Q: What chemical problem does this site pose for a nanobody binder? The target is the YneB family resolvase-like protein from Bacillales, and the sequence may be one domain of it.
A: The surface mixes chemistries at close quarters. Arginines and glutamates sit side by side on its helices, next to a greasy patch containing a phenylalanine. A binder must pair charges correctly, keep like charges apart and still bury some hydrophobic surface. Every structure here is a computed model, and every effect on binding is a calculated interface score, not a laboratory result.

Q: Which sequences are the starting point? Residues are numbered sequentially along each chain as shown, not by an antibody scheme.
Target: MNAIIYARVSTVKEEQETSLKRQEEELLALAAMHKMNVVKVIKEKASGYDLDRDGVFEMLAALKEESIDAVLIQDETRLGRGQAKIALLHCLFKENVKVYSVFHRGELELSEADEMVIERV
Starting nanobody: QVQLQESGGGLVQPGGSLRLSCAASGSTSGILSMGWYRQPPGKQREWVATIYRKGFETYADSVKGRFAISRDNAKNTVYLQMNDLKPEDTAVYYCNAEVDMEESWGQGTQVTVSS

This is the structural model for those sequences.
């Protein structure tokens, strides 16, 4: 099972490097727990309120270039906030890419309402 | 807002143990995780351990097997049990709570391991 690690911190966070290091360590441990092969680690300092981010482009490019089964995040807010989060989750769903989170110790658990929105288009 | 109060720091000999406590008050229902960071003398703050709302515990490699994080949900209190302490563990220890990517910090408690 091939995985991408994605870590993101807000551009206004004071402890940016410490947060990114924590996320990377936690996500490597999560990948090992699930016996995943980590093929790429993406770390970025960016706002979560839109999808126009270098890390998102890098992730999506890797999905086309590699056989990727999962994306690993600390929690769903690392993918984004509001509609940007939903749009990115929809893209991953369409590509048959599972999302794992440290918060869930496994596959991301979404509300029934969020699942419906993500799956429709 | 979440307020955090640490306690339990002190002076200890190498090989000794300490237990740190962090009590959370205020708007605690939205807390996703609580954890511990430390700032050694002359160094930047570094992550130590985190406990997530669902009970999952994560540890920095430098403390695995020596430190244990735990939680008492009834008291909104998180503990850090530090065993087999080394001089390198000397630092100010800070409690941290995360709510929706925002963080709250305690004022810190000093731990000194003197050889």
């Amino acid at each position: 099972m091939n995985a991408i690690i994605y870590a993101r911190v807000s551009t206004v966070k004071e402890e940016q490097e410490t947060s990114l290091k924590r996320q990377e360590e936690e996500l490597l441990a999560l990948a090992a727990m699930h016996k995943m092969n980590v093929v790429k680690v993406i770390k970025e300092k960016a706002s979560g309120y839109d999808l126009d981010r270098d890390g998102v482009f890098e992730m999506l490019a890797a999905l086309k270039e590699e056989s990727i089964d999962a994306v690993l995040i600390q929690d769903e807010t690392r993918l984004g906030r509001g509609q940007a989060k939903i749009a990115l989750l929809h893209c991953l769903f369409k590509e048959n890419v599972k999302v794992y989170s440290v918060f869930h110790r496994g596959e991301l658990e979404l509300s029934e309402a969020d699942e419906m929105v993500i799956e429709r288009v | 807002q979440v307020q955090l109060q640490e306690s339990g720091g002190g002076l200890v000999q190498p090989g000794g143990s300490l237990r740190l406590s962090c009590a959370a008050s205020g708007s605690t229902s939205g807390i996703l995780s609580m954890g511990w960071y430390r700032q050694p003398p002359g160094k930047q703050r570094e992550w130590v351990a985190t406990i997530y709302r669902k009970g999952f515990e994560t540890y920095a490699d430098s403390v695995k097997g020596r430190f244990a994080i735990s939680r008492d949900n009834a008291k909104n209190t998180v503990y850090l049990q530090m065993n087999d302490l080394k001089p390198e563990d000397t630092a100010v220890y800070y409690c941290n709570a995360e709510v929706d990517m925002e963080e709250s910090w305690g004022q810190g408690t000093q731990v000194t391991v003197s050889s």
A: In the starting model, the binder's Y37, W47, T50, Y52 and E98 all contact the target's R22. Binder L32, Y52, R53 and K54 pack on the target's F103, while F56 reaches M33, V102 and R105. In CDR3, binder D100 pairs with the target's R81, and E103 with K13. This design is the first incumbent.

Q: Take L32Y/S33T/D100Y first: two swaps in CDR1, and one in CDR3 that trades an acid for an aromatic. How does it fare?
A: Predicted binding is greatly reduced, so the incumbent stays. There, L32 packs on the target's F103, S33 only grazes R22, and D100 forms a salt bridge with R81. The variant has no reliably modelled placement, so its new contacts are unknown. Losing the negative charge opposite R81 may contribute, but the three swaps cannot be separated.

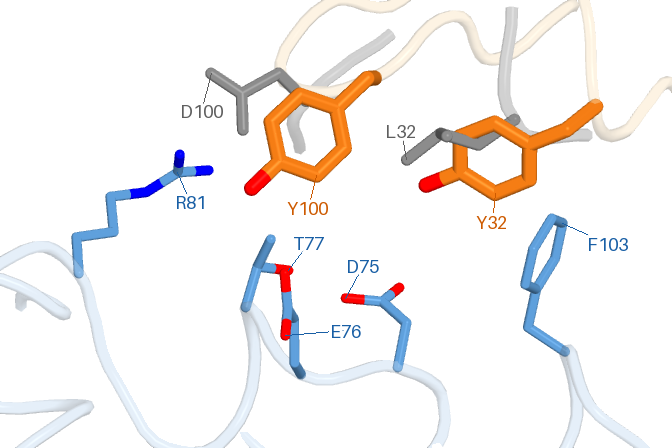
Close-up of L32Y and D100Y near the target's D75, E76, T77, R81 and F103, with old side chains gray, new ones orange and target residues blue. Dashes in these pictures mark polar contacts in a single prediction; the discussion ignores those that don't recur across predictions.

Q: What about T50Y alone, a small CDR2 side chain replaced by a large aromatic one?
A: It is strongly disfavored by the calculation and is not carried forward. T50 hydrogen-bonds to the target's R22 and packs against it. No trustworthy pose emerges for Y50. Tyrosine can also hydrogen-bond, so its bulk is the likelier problem.

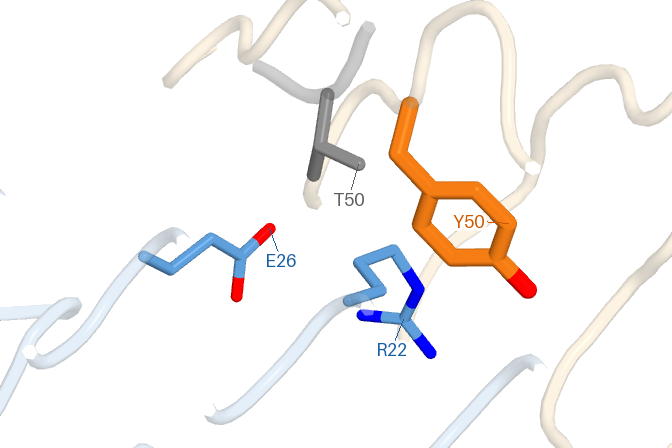
Close-up of T50Y beside the target's R22 and E26.

Q: And T50Y/R53I, which adds a second CDR2 swap, from a charged side chain to a branched hydrophobic one?
A: This variant ranks far worse than the incumbent, which remains in place. T50 touches the target's R22, and R53 packs on F103; the model cannot say with confidence what replaces either contact. The bulk of Y50 may again be a burden, and this pair does not reveal what I53 adds.

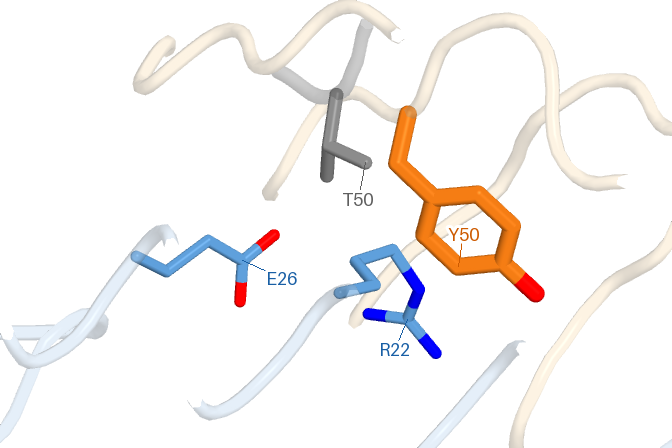
Close-up of T50Y, from the T50Y/R53I variant, with the target's R22 and E26.

Q: Then consider R53I by itself.
A: The swap is predicted to be highly deleterious, and R53 is kept. That arginine packs on the target's F103. Isoleucine could in principle pack there too, so the known contacts do not explain the size of the drop, and the variant's own pose is too uncertain to help.

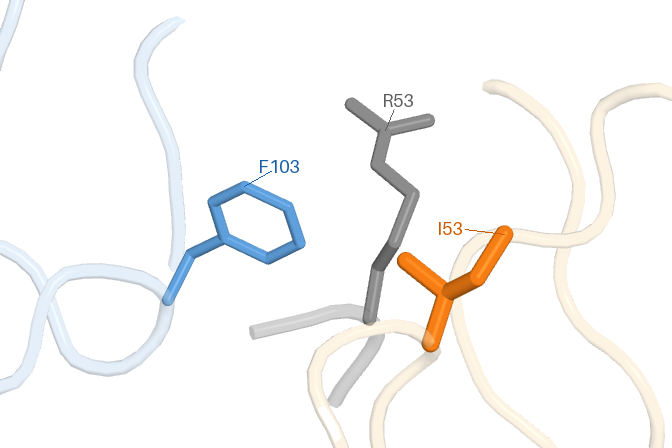
Close-up of R53I facing the target's F103.

Q: S33W/F56D puts a large aromatic into CDR1 and an acid in place of a CDR2 aromatic. What is the result?
A: A large loss of predicted binding, leaving the incumbent unchanged. S33 makes only slight contact with the target's R22, but F56 packs on M33, V102 and R105. Aspartate is poorly suited to the hydrophobic part of that surface, which may be one cause. W33 could be another, and the uncertain model does not divide the blame.

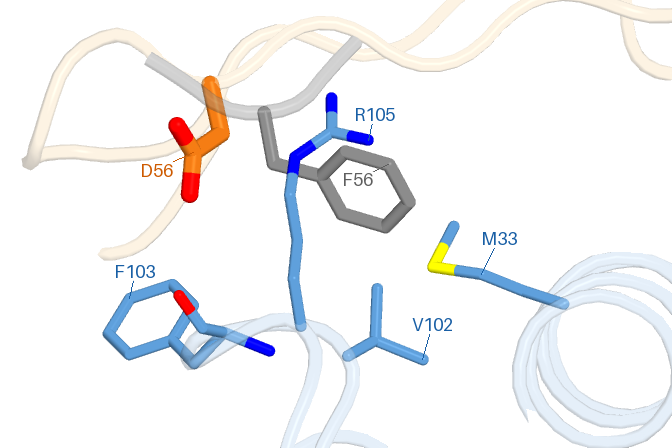
Close-up of F56D near the target's M33, V102, F103 and R105.

Q: How does L32H/Y52I/R53Y do, with one swap in CDR1 and two in CDR2?
A: Far worse than the incumbent, by the calculation, so none of it is kept. All three original residues pack on the target's F103, and Y52 also hydrogen-bonds to R22, E26 and Q74. An isoleucine side chain cannot hydrogen-bond, a plausible part of the loss. No dependable pose shows the new arrangement.

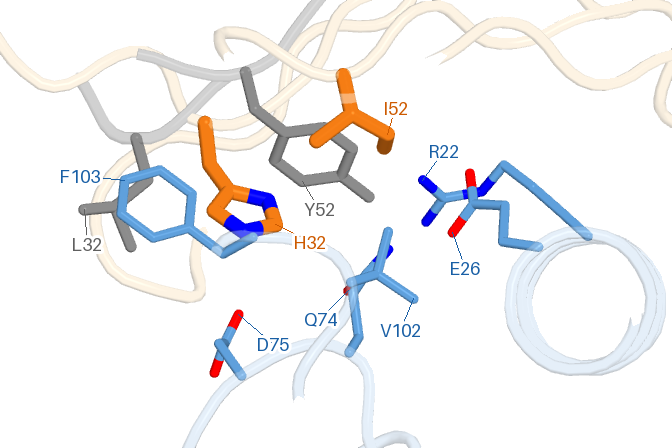
Close-up of Y52I and L32H with the target's R22, E26, Q74, D75, V102 and F103.

Q: Y52V/E103D pairs an aromatic-to-aliphatic swap in CDR2 with a shortened acid in CDR3. Where does it rank?
A: Well below the incumbent, which is retained. Y52 combines polar contacts to the target's R22, E26 and Q74 with packing on E26, V102 and F103. Valine offers only a small hydrophobic surface, a likely handicap. E103 forms a salt bridge with K13, and although aspartate keeps the charge, its contribution is not isolated. The variant's placement is unclear.

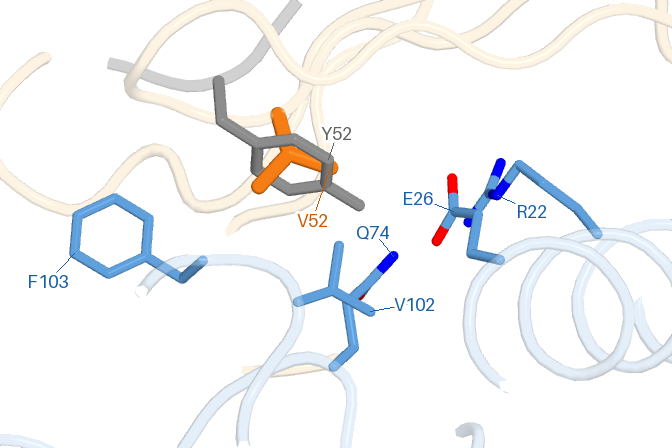
Close-up of Y52V near the target's R22, E26, Q74, V102 and F103.

Q: L32I/K54R looks conservative: one aliphatic for another in CDR1, one positive charge for another in CDR2. Does the calculation tolerate it?
A: No, it is heavily disfavored, and the incumbent stands. L32 packs on the target's F103; K54 does too, while pairing with E109. Both swaps preserve the general chemistry, so the contacts offer no clear reason for so large a fall, and the new pose is not well defined.

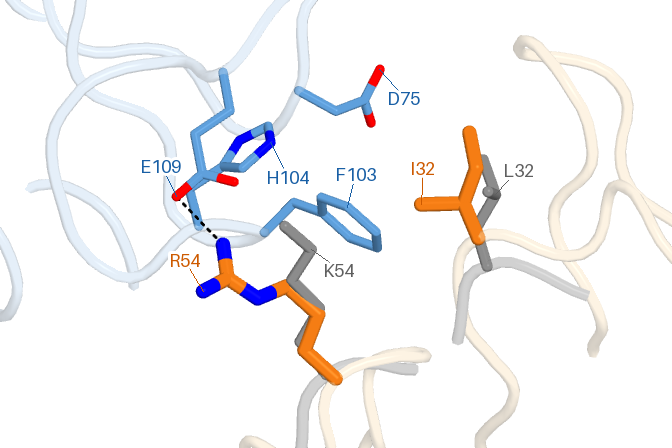
Close-up of K54R and L32I with the target's D75, F103, H104 and E109.

Q: Y52H changes just one CDR2 residue, keeping a ring that can hydrogen-bond. Is that enough?
A: It is predicted to be strongly deleterious, so Y52 remains. The tyrosine hydrogen-bonds to the target's R22, E26 and Q74 and packs on E26, V102 and F103. Histidine's smaller, more polar ring may be a poorer match for this mixed surface, though its modelled position is unreliable.

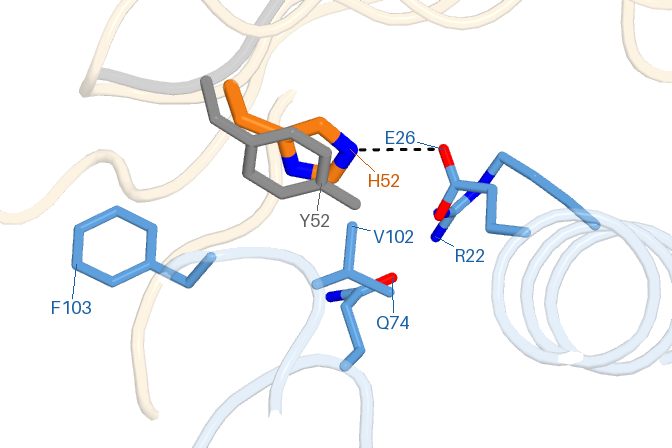
Close-up of Y52H with the target's R22, E26, Q74, V102 and F103.

Q: What happens with L32F/F56W/D100N, which enlarges two hydrophobic side chains and removes an acid's charge?
A: Predicted binding drops sharply, and the incumbent is unchanged. L32 packs on the target's F103, F56 on M33, V102 and R105, and D100 pairs with R81. Asparagine cannot supply the negative charge of that salt bridge, which may matter. The larger rings are equally open to suspicion, and no clear pose is available to separate them.

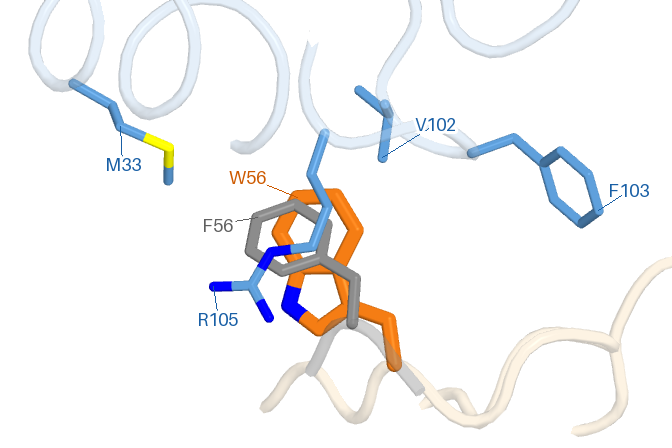
Close-up of F56W near the target's M33, V102, F103 and R105.

Q: T50W/F56D/D100E brings a bulky aromatic and an acid into CDR2, and a longer acid into CDR3. What is its outcome?
A: It ranks worse than the incumbent, a plain loss, and is dropped. T50 contacts the target's R22, F56 packs on M33, V102 and R105, and D100 pairs with R81. D100E at least preserves charge, so bulk at 50 or an acid against the greasy patch seems the likelier trouble. That is only an inference, as the variant's pose is not confident.

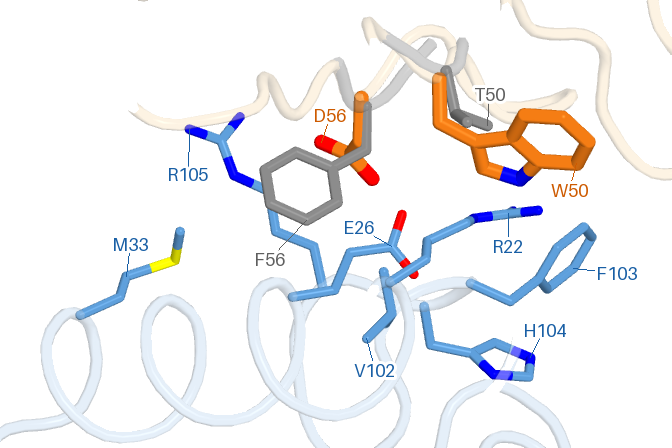
Close-up of F56D and T50W, with the variant laid onto the earlier design's pose, near the target's R22, E26, M33, V102, F103, H104 and R105.

Q: R53M is a single CDR2 swap to a flexible, uncharged side chain. How does it compare?
A: Much worse, according to the prediction, and R53 stays. The arginine packs on the target's F103, where methionine might also be expected to pack. The contacts therefore leave the result unexplained, and the model does not place M53 reliably.

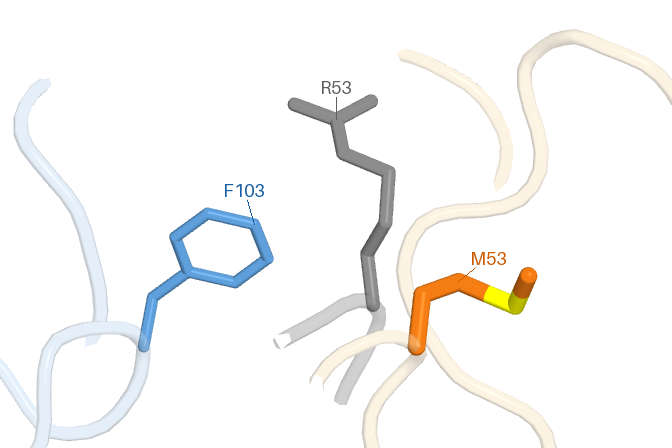
Close-up of R53M facing the target's F103.

Q: And Y52V/R53W, which removes one CDR2 aromatic while adding another next to it?
A: The calculation strongly disfavors it, and the incumbent holds. Y52 has hydrogen bonds to the target's R22, E26 and Q74, and both original residues pack on F103. Valine's lack of a polar side-chain group may hurt. What W53 does remains unresolved, because the pose is uncertain and the swaps come together.

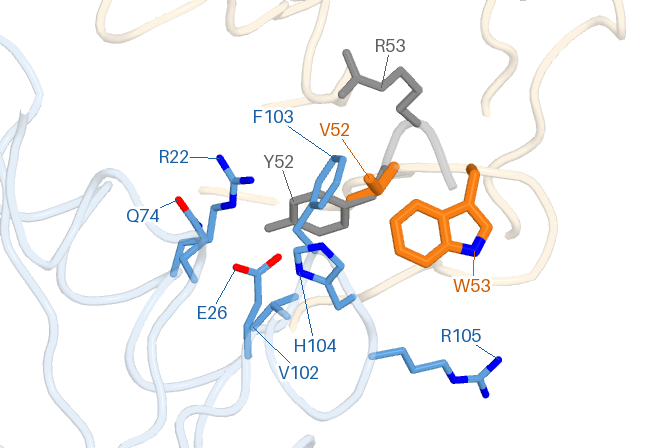
Close-up of Y52V and R53W, with the variant laid onto the earlier design's pose, near the target's R22, E26, Q74, V102, F103, H104 and R105.

Q: R53S/F56Y/M101Q makes three positions more polar or smaller: two in CDR2 and one in CDR3. What does the prediction say?
A: Predicted binding is greatly improved, and this variant becomes the incumbent. S53 only grazes the target's F103, where R53 packed. Y56 keeps R105 but loses packing on M33 and V102. Q101 gives up T77 but hydrogen-bonds to R81 while still packing on it. Elsewhere, E98 loses its salt bridge with R78. The new polar contact may help, yet the contact changes do not account for so large a gain, and no single swap can claim it.

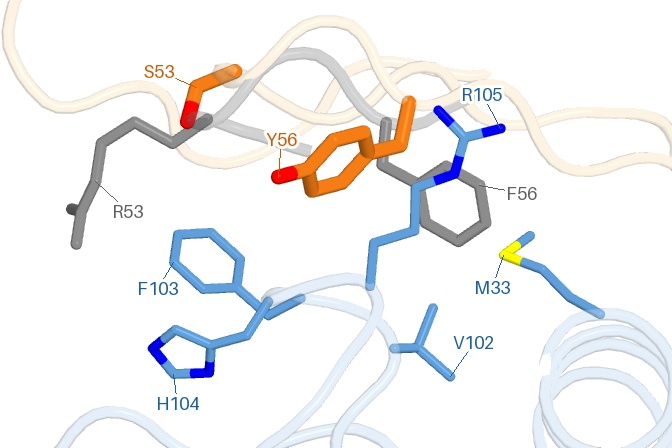
Close-up of F56Y and R53S with the target's M33, V102, F103, H104 and R105.

Q: Does Y52H fare differently on this new incumbent?
A: It is again predicted to be strongly deleterious, and the new incumbent keeps Y52. Here the tyrosine hydrogen-bonds to the target's R22 and E26 and packs on E26, V102 and F103. As before, histidine's smaller, more polar ring may suit the site less well, and its pose is not settled.

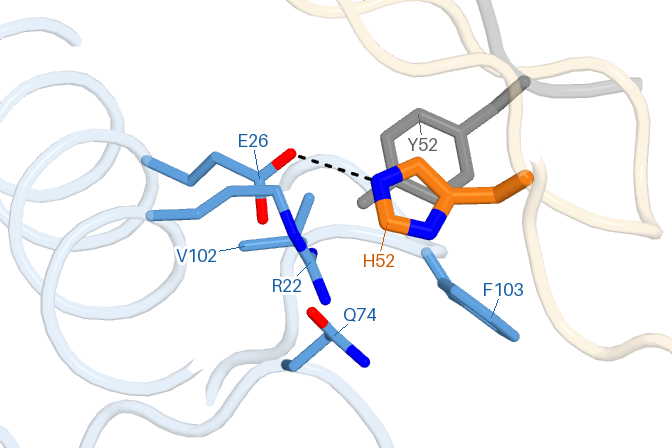
Close-up of Y52H in the newer background, with the target's R22, E26, Q74, V102 and F103.

Q: S33R places a long, positively charged side chain in CDR1, near an arginine on the target. Is that a clash of charges?
A: The swap ranks better than the incumbent and is carried forward. R33 now packs on the target's R22, despite the like charges, where S33 had little contact. Y52 gains packing on Q74, and E98 a hydrogen bond to it, though E98 also nears the acidic D75. Against that, R45 loses its salt bridge with E15, T50 its packing on R22, and D61 a backbone hydrogen bond to E25. The larger contact surface of R33 may outweigh the repulsion, but the contacts do not prove it.

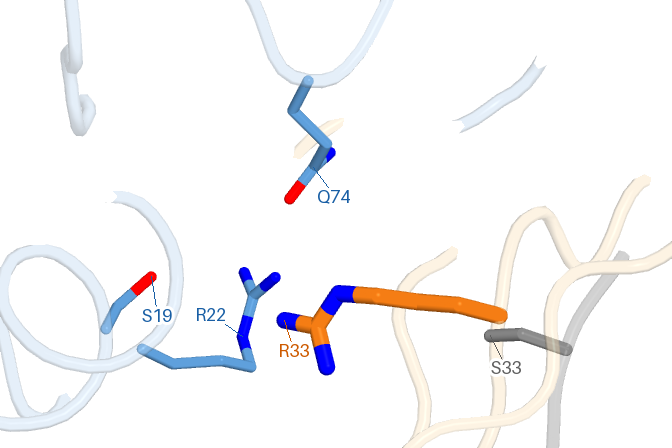
Close-up of S33R with the target's S19, R22 and Q74.

Q: T58L/Q101M makes one CDR2 position hydrophobic and returns a CDR3 position to its starting residue. How does it do?
A: It is favored by the calculation, a plain gain, and becomes the incumbent. T58 hydrogen-bonds to the target's E26 and packs on it; L58 gives up that hydrogen bond but packs on both E26 and V102. Q101 hydrogen-bonds to R8 and packs on T77 and R81, whereas M101 packs on R8, V9, T77 and R78. T50 also gains a hydrogen bond to E26, while E103 loses one to S19. Added hydrophobic packing is a reasonable explanation, shared between two swaps that are not tested apart.

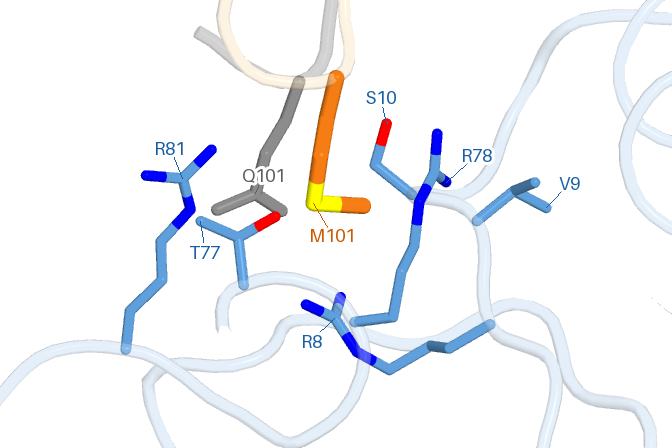
Close-up of Q101M with the target's R8, V9, S10, T77, R78 and R81.

Q: Which design is best overall, and how does it differ from the start?
A: The last variant is. It carries S33R, R53S, F56Y and T58L, with M101 back as it began, and its predicted binding is far better than the starting design's.
Final nanobody: QVQLQESGGGLVQPGGSLRLSCAASGSTSGILRMGWYRQPPGKQREWVATIYSKGYELYADSVKGRFAISRDNAKNTVYLQMNDLKPEDTAVYYCNAEVDMEESWGQGTQVTVSS

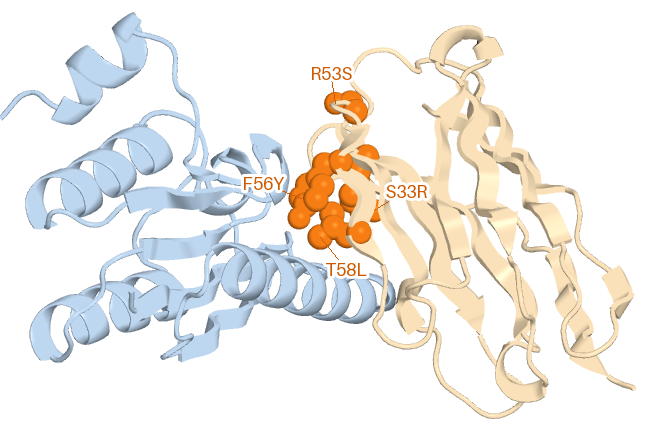
The whole final complex, with the target pale blue, the binder pale orange, and the side chains that differ from the start as orange spheres.

Q: What, then, does this target want from a binder?
A: The predictions most clearly favor tyrosine at binder position 52, which joins hydrogen bonds to the target's R22 and E26 with packing on V102 and F103. Histidine is disfavored there in two backgrounds; valine and isoleucine also fail, though only alongside other swaps.

Position 50 favors a small, polar threonine. Tyrosine fails there alone, and tryptophan fails in company, so bulk is best avoided. Position 33 favors arginine packed on R22, the one gain here traced to a single swap. A like charge nearby is therefore not always disqualifying.

Other lessons are less certain. At 53, isoleucine and methionine are each disfavored in place of arginine, while serine appears in the best design but arrives with other swaps. An aromatic at 56 suits the patch around M33, V102 and R105, yet tryptophan sits in a failed group, so tyrosine or phenylalanine is the safer choice, and aspartate looks ill-suited. Leucine at 58 adds packing on V102. Position 101 accepts methionine or glutamine in improving groups, so its preference is open.

Finally, the best model keeps acids at 98 and 100, facing R22, R78 and R81, and a lysine at 54, facing E109. Every variant altering D100 or K54 ranks worse, but always with other swaps, and E98 is never tested. Keeping those charge pairs is the cautious reading of the predictions, not a proven rule.